Reviewing a minibinder against a GNAT family N-acetyltransferase

The target is a GNAT family N-acetyltransferase from Pseudomonadota.

Target sequence: MASEGLSARTYVICATDSPRRVVGYYAIATAMEQRVALPSAKLRRGMPERVPFLLLARLAVARSFQGRGLGAHLLSDALRRCLSASEIAGTRGVIAHAIDQSAVQFYQRHGFILSPLGERIMLMPVEAVRALFPD

Starting binder sequence: MKKVEFSPDGRTFTVDGKTYSVREFLKKRAEDVERAMEEFGKDDPVGLFVVLLAEQGFGIEFEDEQDPLERVVREVLSE

Predicted structure:
Amino acid sequence: MASEGLSARTYVICATDSPRRVVGYYAIATAMEQRVALPSAKLRRGMPERVPFLLLARLAVARSFQGRGLGAHLLSDALRRCLSASEIAGTRGVIAHAIDQSAVQFYQRHGFILSPLGERIMLMPVEAVRALFPD
Amino acid sequence: MKKVEFSPDGRTFTVDGKTYSVREFLKKRAEDVERAMEEFGKDDPVGLFVVLLAEQGFGIEFEDEQDPLERVVREVLSE
Repeated sequence: MASEGLSARTYVICATDSPRRVVGYYAIATAMEQRVALPSAKLRRGMPERVPFLLLARLAVARSFQGRGLGAHLLSDALRRCLSASEIAGTRGVIAHAIDQSAVQFYQRHGFILSPLGERIMLMPVEAVRALFPD
Repeated sequence: MKKVEFSPDGRTFTVDGKTYSVREFLKKRAEDVERAMEEFGKDDPVGLFVVLLAEQGFGIEFEDEQDPLERVVREVLSE
């Protein structure tokens, strides 16, 4: 079987008053990363060398809808789906790439921390994601 | 919910048993493509294509093979 890339599932969000007007989207994929993706010994404890994560591959807001908190809404929607998937598949957390420092700050405000995997690689451990959505 | 399935080579997609060409879909909708690029930029061709599918009523959830579809969309957009 030949695979040229990452398989992902993309979800769109549309305007309430215009159901076919896309205002944003995000994509979720799976990833296996080195244990060092987890920045502390406490987070790494008991983990194998290769650790399953969910990747928030893309998150985009239409330019005409920016500045209205829609990015936070999309992220919350994505994290809820990631939590549901993690409860079935047992992934360690969610990884996202921040395209610039402003995006780093955006993710940090929402509970992500920097990962040692690389520049602007953001991580949210599954227990932190779960804490956002108490029953 | 309509399910959109992409071919392994990224050149076609199928909805409700009907198959469409990615290239022809995009070429018929040049104004919609331009508007989507204005709103979302060009850096994510797969995302752009999914936006266009959703706005044409094909669905709101898409499972795809990223690299083949990305390459096809990028080729068409560069023409």

All structures and changes in binding described here are computed, not measured.

Step 1 makes the binder mutations p.Arg35Tyr and p.Glu39Lys in the starting design, the initial reference. Arg35 sits near the like-charged target Arg21, while Glu39, in the same helix, hydrogen-bonds to the target's Arg63 backbone and Ser64. The variant looks like a far worse binder in the prediction. Tyr35 only grazes Arg21, and Lys39 keeps a backbone bond to Arg63 and reaches the target's Val22 backbone but loses Ser64. The acid probably suits the start of this target helix, where backbone NH groups need acceptors.

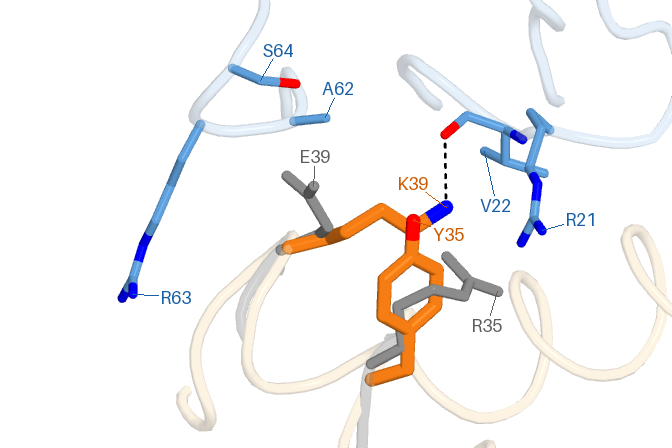
The p.Glu39Lys and p.Arg35Tyr side chains, old in gray and new in orange, with target Arg21, Val22, Ala62, Arg63 and Ser64 in blue. Here and below, any dashes link polar atoms that lie close in one sampled model; some don't hold up in repeat predictions, and the text doesn't count them.

Step 2 introduces p.Asp64Thr and p.Asp67Leu. Binder Asp64 pairs its strand backbone with target Ala8, and Asp67 hydrogen-bonds to target Gly5. The predicted effect on affinity is beneficial, and this variant becomes the reference. Thr64 keeps the pairing, Leu67 rests against target Leu6, and binder Phe62 now meets target Val12. Threonine's preference for strands and the added nonpolar contact could each contribute.

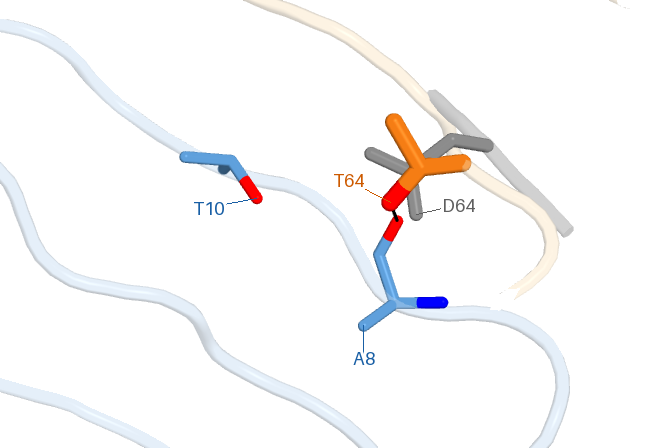
The p.Asp64Thr site with target Ala8 and Thr10.

Step 3 tries p.Gly47Tyr and p.Glu55Tyr in the binder's third helix. Gly47 only brushes target Tyr25, and Glu55 lies at the fringe of target Arg20 and Val22. With both in place, the binder is expected to bind worse than the reference. Tyr47 reaches target Thr10, Tyr25, Ala27 and Arg58, and Tyr55 meets Arg20 and Val22, but binder Asp44 loses its hydrogen bond to Tyr25. The added bulk may displace a more useful interaction.

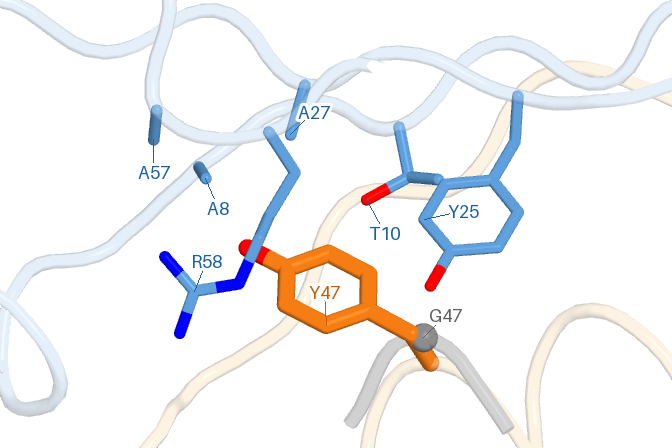
The p.Gly47Tyr site with target Thr10, Tyr25, Ala27 and Arg58.

Step 4 pairs p.Gly47Ala, at the same glycine near target Tyr25, with p.Leu67Val, at the leucine touching target Leu6. Modeling suggests that the binder loses affinity. Ala47 touches Tyr25, Val67 finds no lasting partner, and the bond from binder Asp44 to Tyr25 disappears again. Even a methyl group may crowd this spot, though the shorter side chain at 67 could also be responsible.

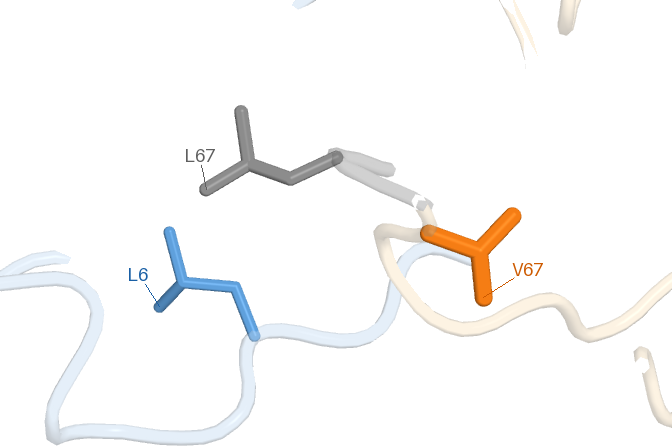
The p.Leu67Val site with target Leu6.

Step 5 makes p.Gly57Glu and p.Phe62Ser. Binder Gly57 sits in a loop just within reach of target Arg20, while Phe62 pairs its backbone with target Thr10 and leans on Val12. The mutations push predicted binding downward. Glu57 gains a salt bridge to Arg20, and Ser62 keeps the pairing but loses Val12. An exposed salt bridge is probably poor compensation for the aromatic ring.

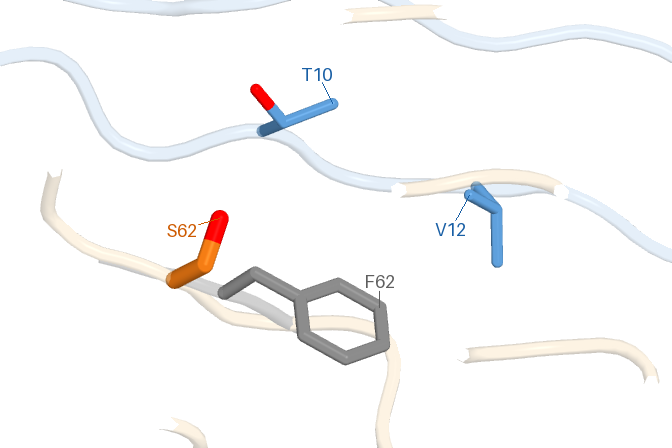
The p.Phe62Ser site with target Thr10 and Val12.

Step 6 combines p.Phe40Leu and p.Phe62Met. Binder Phe40 nestles among target Val22, Gly24, Tyr25, Ala60, Val61 and Ala62, and Phe62 lies against target Val12. The modeled variant looks like a much weaker binder than the reference. Leu40 reaches only Tyr25 and Ala62, and Met62 keeps its backbone bond but misses Val12. Both remain hydrophobic, so the size and flat shape of the rings seem to matter.

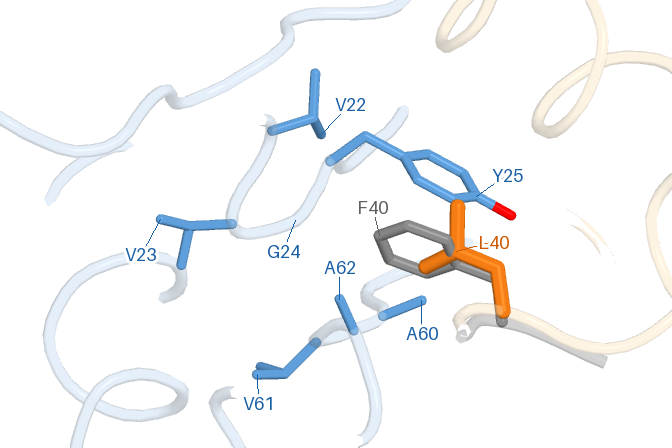
The p.Phe40Leu site with target Val22, Gly24, Tyr25, Ala60, Val61 and Ala62.

Step 7 introduces p.Glu38Tyr and p.Glu61Ser. Binder Glu38 makes a backbone hydrogen bond with target Arg63, while Glu61 touches target Tyr11 and forms a salt bridge with Arg9. Essentially no effect on affinity is expected, and the reference stays. Tyr38 keeps its bond and also lies along Arg63, and Ser61 retains only Tyr11. Binder Glu63 loses its own bridge to Arg9, and Phe62 slips off target Val12. Either these contacts are dispensable or the new ones offset their loss.

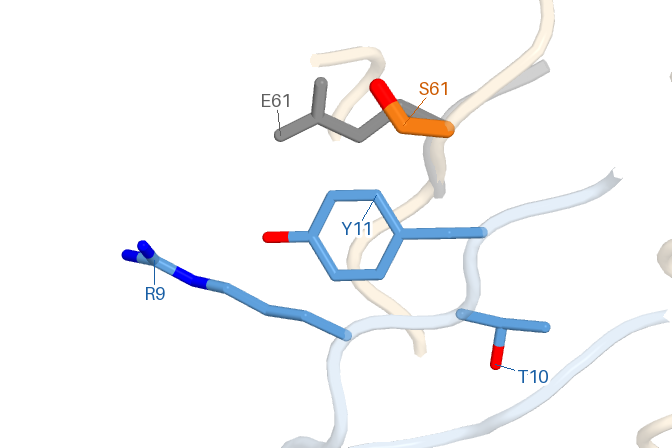
The p.Glu61Ser site with target Arg9, Thr10 and Tyr11.

Step 8 tries p.Glu39Tyr and p.Gln66Ile. Binder Glu39 hydrogen-bonds to target Arg63 and Ser64, and Gln66 contacts target Leu6 and Ala8. With these in place, the binder is predicted to bind far worse. Tyr39 lies against target Val22 and Ala62 and keeps the backbone pairing with Arg63, but loses Ser64. Ile66 keeps Ala8 and its backbone bond to Leu6. The missing carboxylate is the likelier cause, echoing step 1.

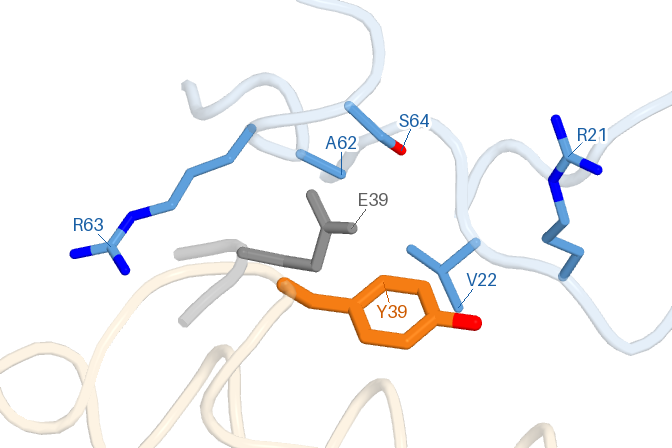
The p.Glu39Tyr site with target Val22, Ala62, Arg63 and Ser64.

Step 9 makes p.Phe62Ala and p.Glu65Val in the binder's pairing strand. Phe62 contacts target Thr10 and Val12, whereas Glu65 only skims target Leu6. Modeling suggests a loss of affinity. Val65 remains peripheral, and Ala62 holds the backbone bond to Thr10 but no longer reaches Val12. Removing the ring again seems costly, perhaps partly because it supports the binder's own fold.

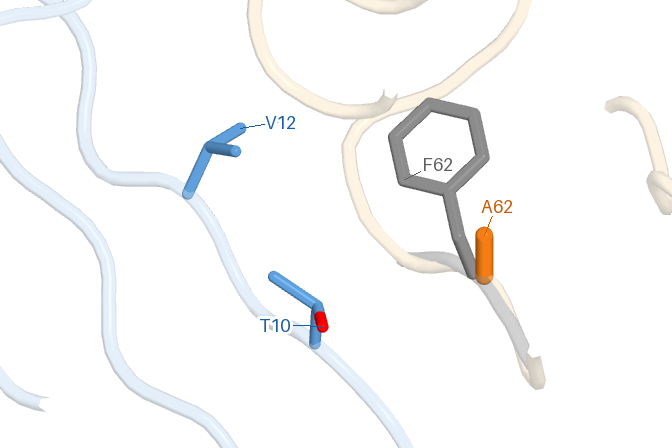
The p.Phe62Ala site with target Thr10 and Val12.

Step 10 introduces p.Asp44Asn and p.Glu61Asp. From a loop, binder Asp44 hydrogen-bonds to target Tyr25 and rests against Arg58, while Glu61 touches target Tyr11 and bridges to Arg9. The pair pushes predicted binding sharply downward. Asn44 keeps the Tyr25 bond and still touches Arg58, and Asp61 loses Arg9. Since step 7 tolerates losing that bridge, the likelier problem is the missing negative charge beside Arg58.

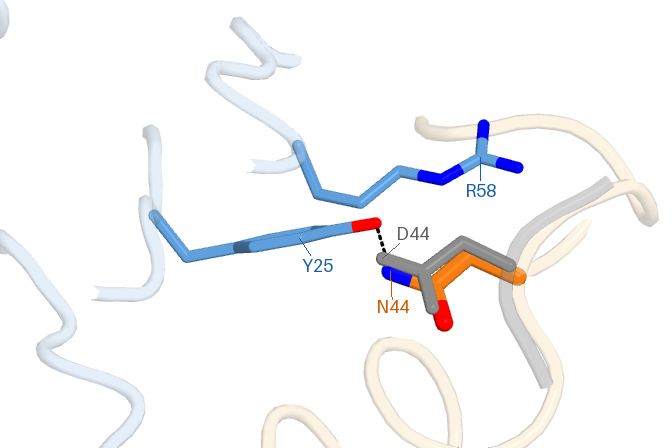
The p.Asp44Asn site with target Tyr25 and Arg58.

Step 11 combines p.Glu39Trp and p.Thr64Ile. Binder Glu39 bonds to target Arg63 and Ser64, and Thr64 pairs with target Ala8. The variant looks like a worse binder than the reference in the model. Ile64 preserves the pairing, while Trp39 spreads over target Arg21, Ala62 and Phe65 and keeps only the backbone-to-backbone bond with Arg63. The broader surface may partly offset the lost hydrogen bonds, but apparently cannot replace them.

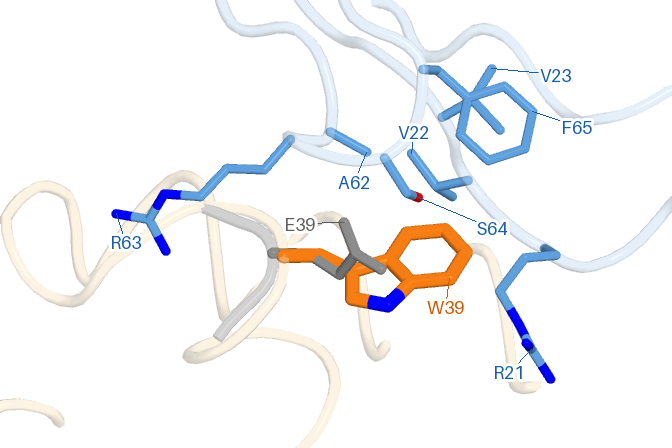
The p.Glu39Trp site with target Arg21, Ala62, Arg63, Ser64 and Phe65.

Step 12 tries p.Phe40Pro and p.Phe62Leu, replacing the binder rings that sit against the target's Tyr25 patch and Val12. The predicted effect on affinity is severely detrimental. The complex cannot be modeled reliably, so no new contacts can be assigned. Proline plausibly both vacates the patch and distorts the binder's second helix.

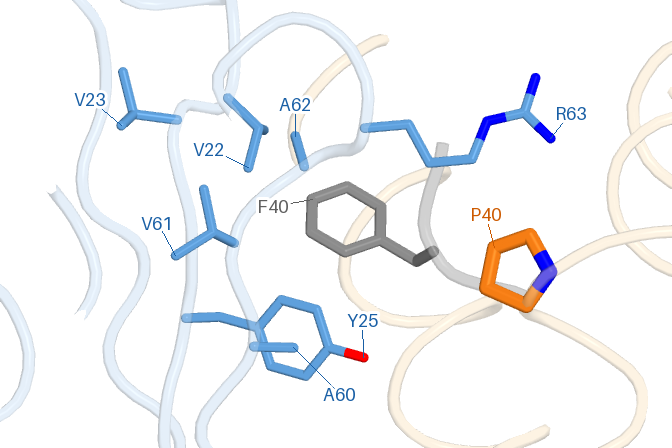
The p.Phe40Pro site with target Val22, Tyr25, Ala60, Val61 and Ala62.

Step 13 makes p.Phe62Gln and p.Thr64Ser. These binder residues pair with target Thr10 and Ala8, respectively, and Phe62 also touches target Val12. With both mutations, the binder is expected to bind worse. The backbone bonds survive, but Gln62 misses Val12. Losing the ring may explain this, as may serine's weaker preference for strands.

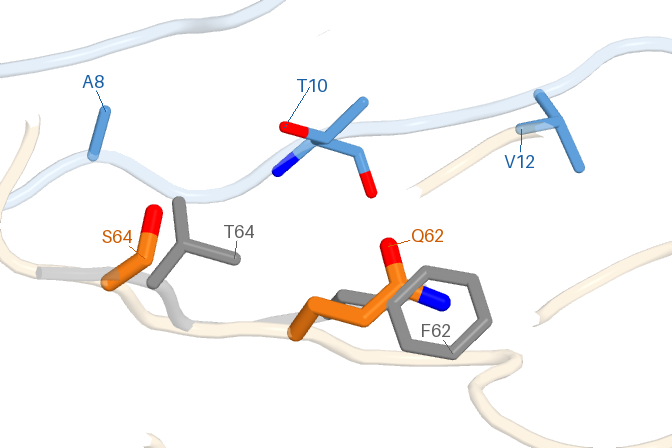
The p.Phe62Gln and p.Thr64Ser sites with target Ala8, Thr10 and Val12.

Step 14 pairs p.Glu39Tyr with p.Asp44Pro. Binder Glu39 bonds to target Arg63 and Ser64, and Asp44 engages target Tyr25 and Arg58. Modeling suggests a large loss of affinity and yields no trustworthy arrangement of the complex. Removing both acids probably strips away key polar anchors, and proline may also reshape the loop.

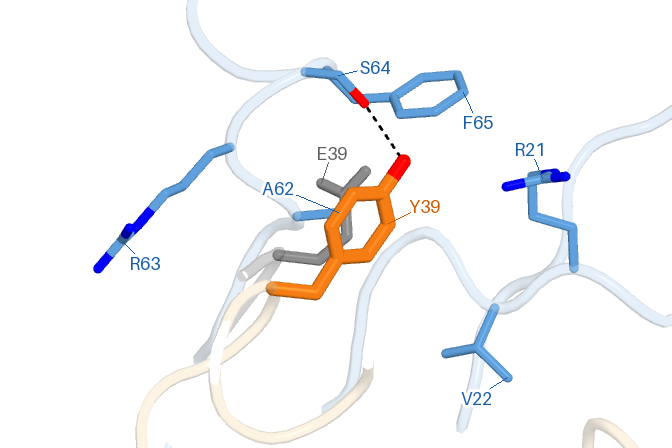
The p.Glu39Tyr site with target Ala62, Arg63 and Ser64.

Step 15 introduces p.Glu65Lys and p.Glu70Arg. Binder Glu65 only skims target Leu6, and Glu70, in the fourth helix, has no consistent target partner. The mutations push predicted binding upward, and this variant becomes the reference. Lys65 just grazes target Leu6 and Ser7, while Arg70 still has no partner, so the contacts do not explain the gain. Less repulsion within this acidic stretch of the binder is one possibility.

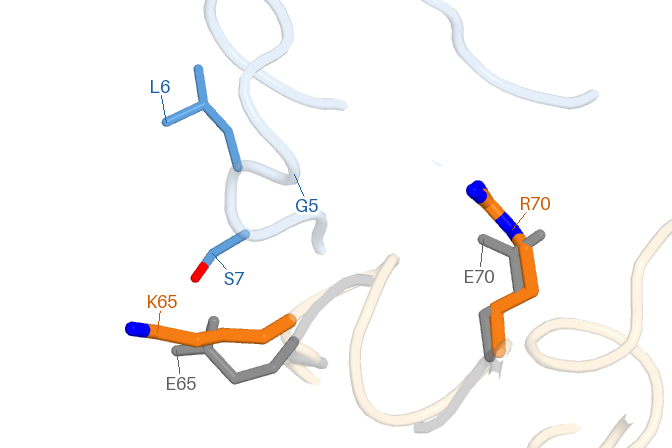
The p.Glu65Lys and p.Glu70Arg sites with target Gly5, Leu6 and Ser7.

Step 16 tries p.Asp44Leu and p.Ala54Ile. In the new reference, binder Asp44 hydrogen-bonds to target Tyr25 and forms a salt bridge with Arg58, while Ala54 sits against target Val12. The variant is predicted to be a far worse binder, and its placement on the target is uncertain. Leucine can make neither of the aspartate's polar interactions, and isoleucine may be too bulky beside Val12.

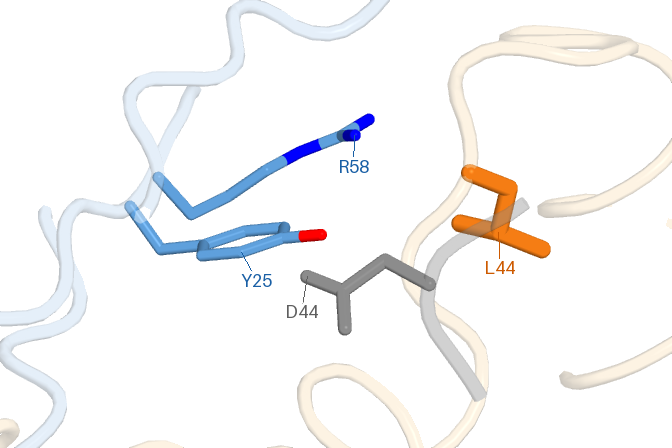
The p.Asp44Leu variant laid onto the earlier design's pose, with target Tyr25 and Arg58.

The best design overall comes from step 15 and carries p.Asp64Thr, p.Glu65Lys, p.Asp67Leu and p.Glu70Arg. It is predicted to bind better than the starting design, and its interface is modeled with confidence.

Final binder sequence: MKKVEFSPDGRTFTVDGKTYSVREFLKKRAEDVERAMEEFGKDDPVGLFVVLLAEQGFGIEFETKQLPLRRVVREVLSE

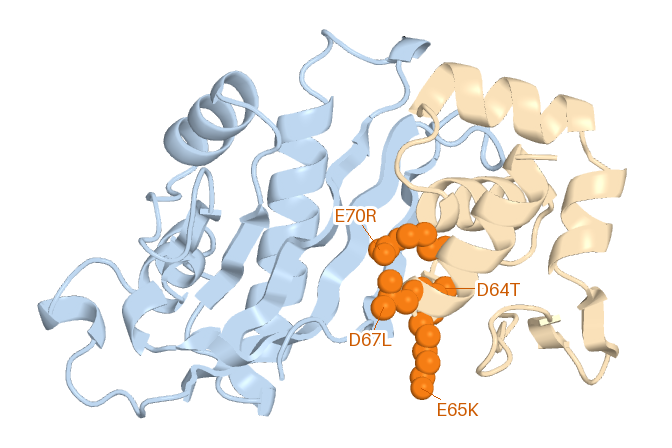
The final complex, with the target in pale blue, the binder in pale orange and the side chains that differ from the start as orange spheres.

Because the mutations come in pairs, individual roles remain inferences. The predictions favor a binder with glutamate at 39 to hydrogen-bond to target Arg63 and Ser64, phenylalanine at 40 to fill the patch around target Val22, Tyr25 and Ala62, and aspartate at 44 to engage target Tyr25 and Arg58. They also favor a strand that pairs through binder positions 60, 62 and 64 with target Val12, Thr10 and Ala8, with phenylalanine at 62 and threonine at 64. Binder Val50, Val51 and Ala54 supply compact nonpolar contacts alongside.

Positions 38 and 61 appear more tolerant, and both predicted gains come from replacing acids between binder positions 64 and 70, at the edge of the interface. The predictions weigh against removing the acids at 39 and 44, replacing the rings at 40 and 62, adding a side chain at 47, or putting proline at 40 or 44. Extra contacts are seldom predicted to help when they come at the expense of these anchors.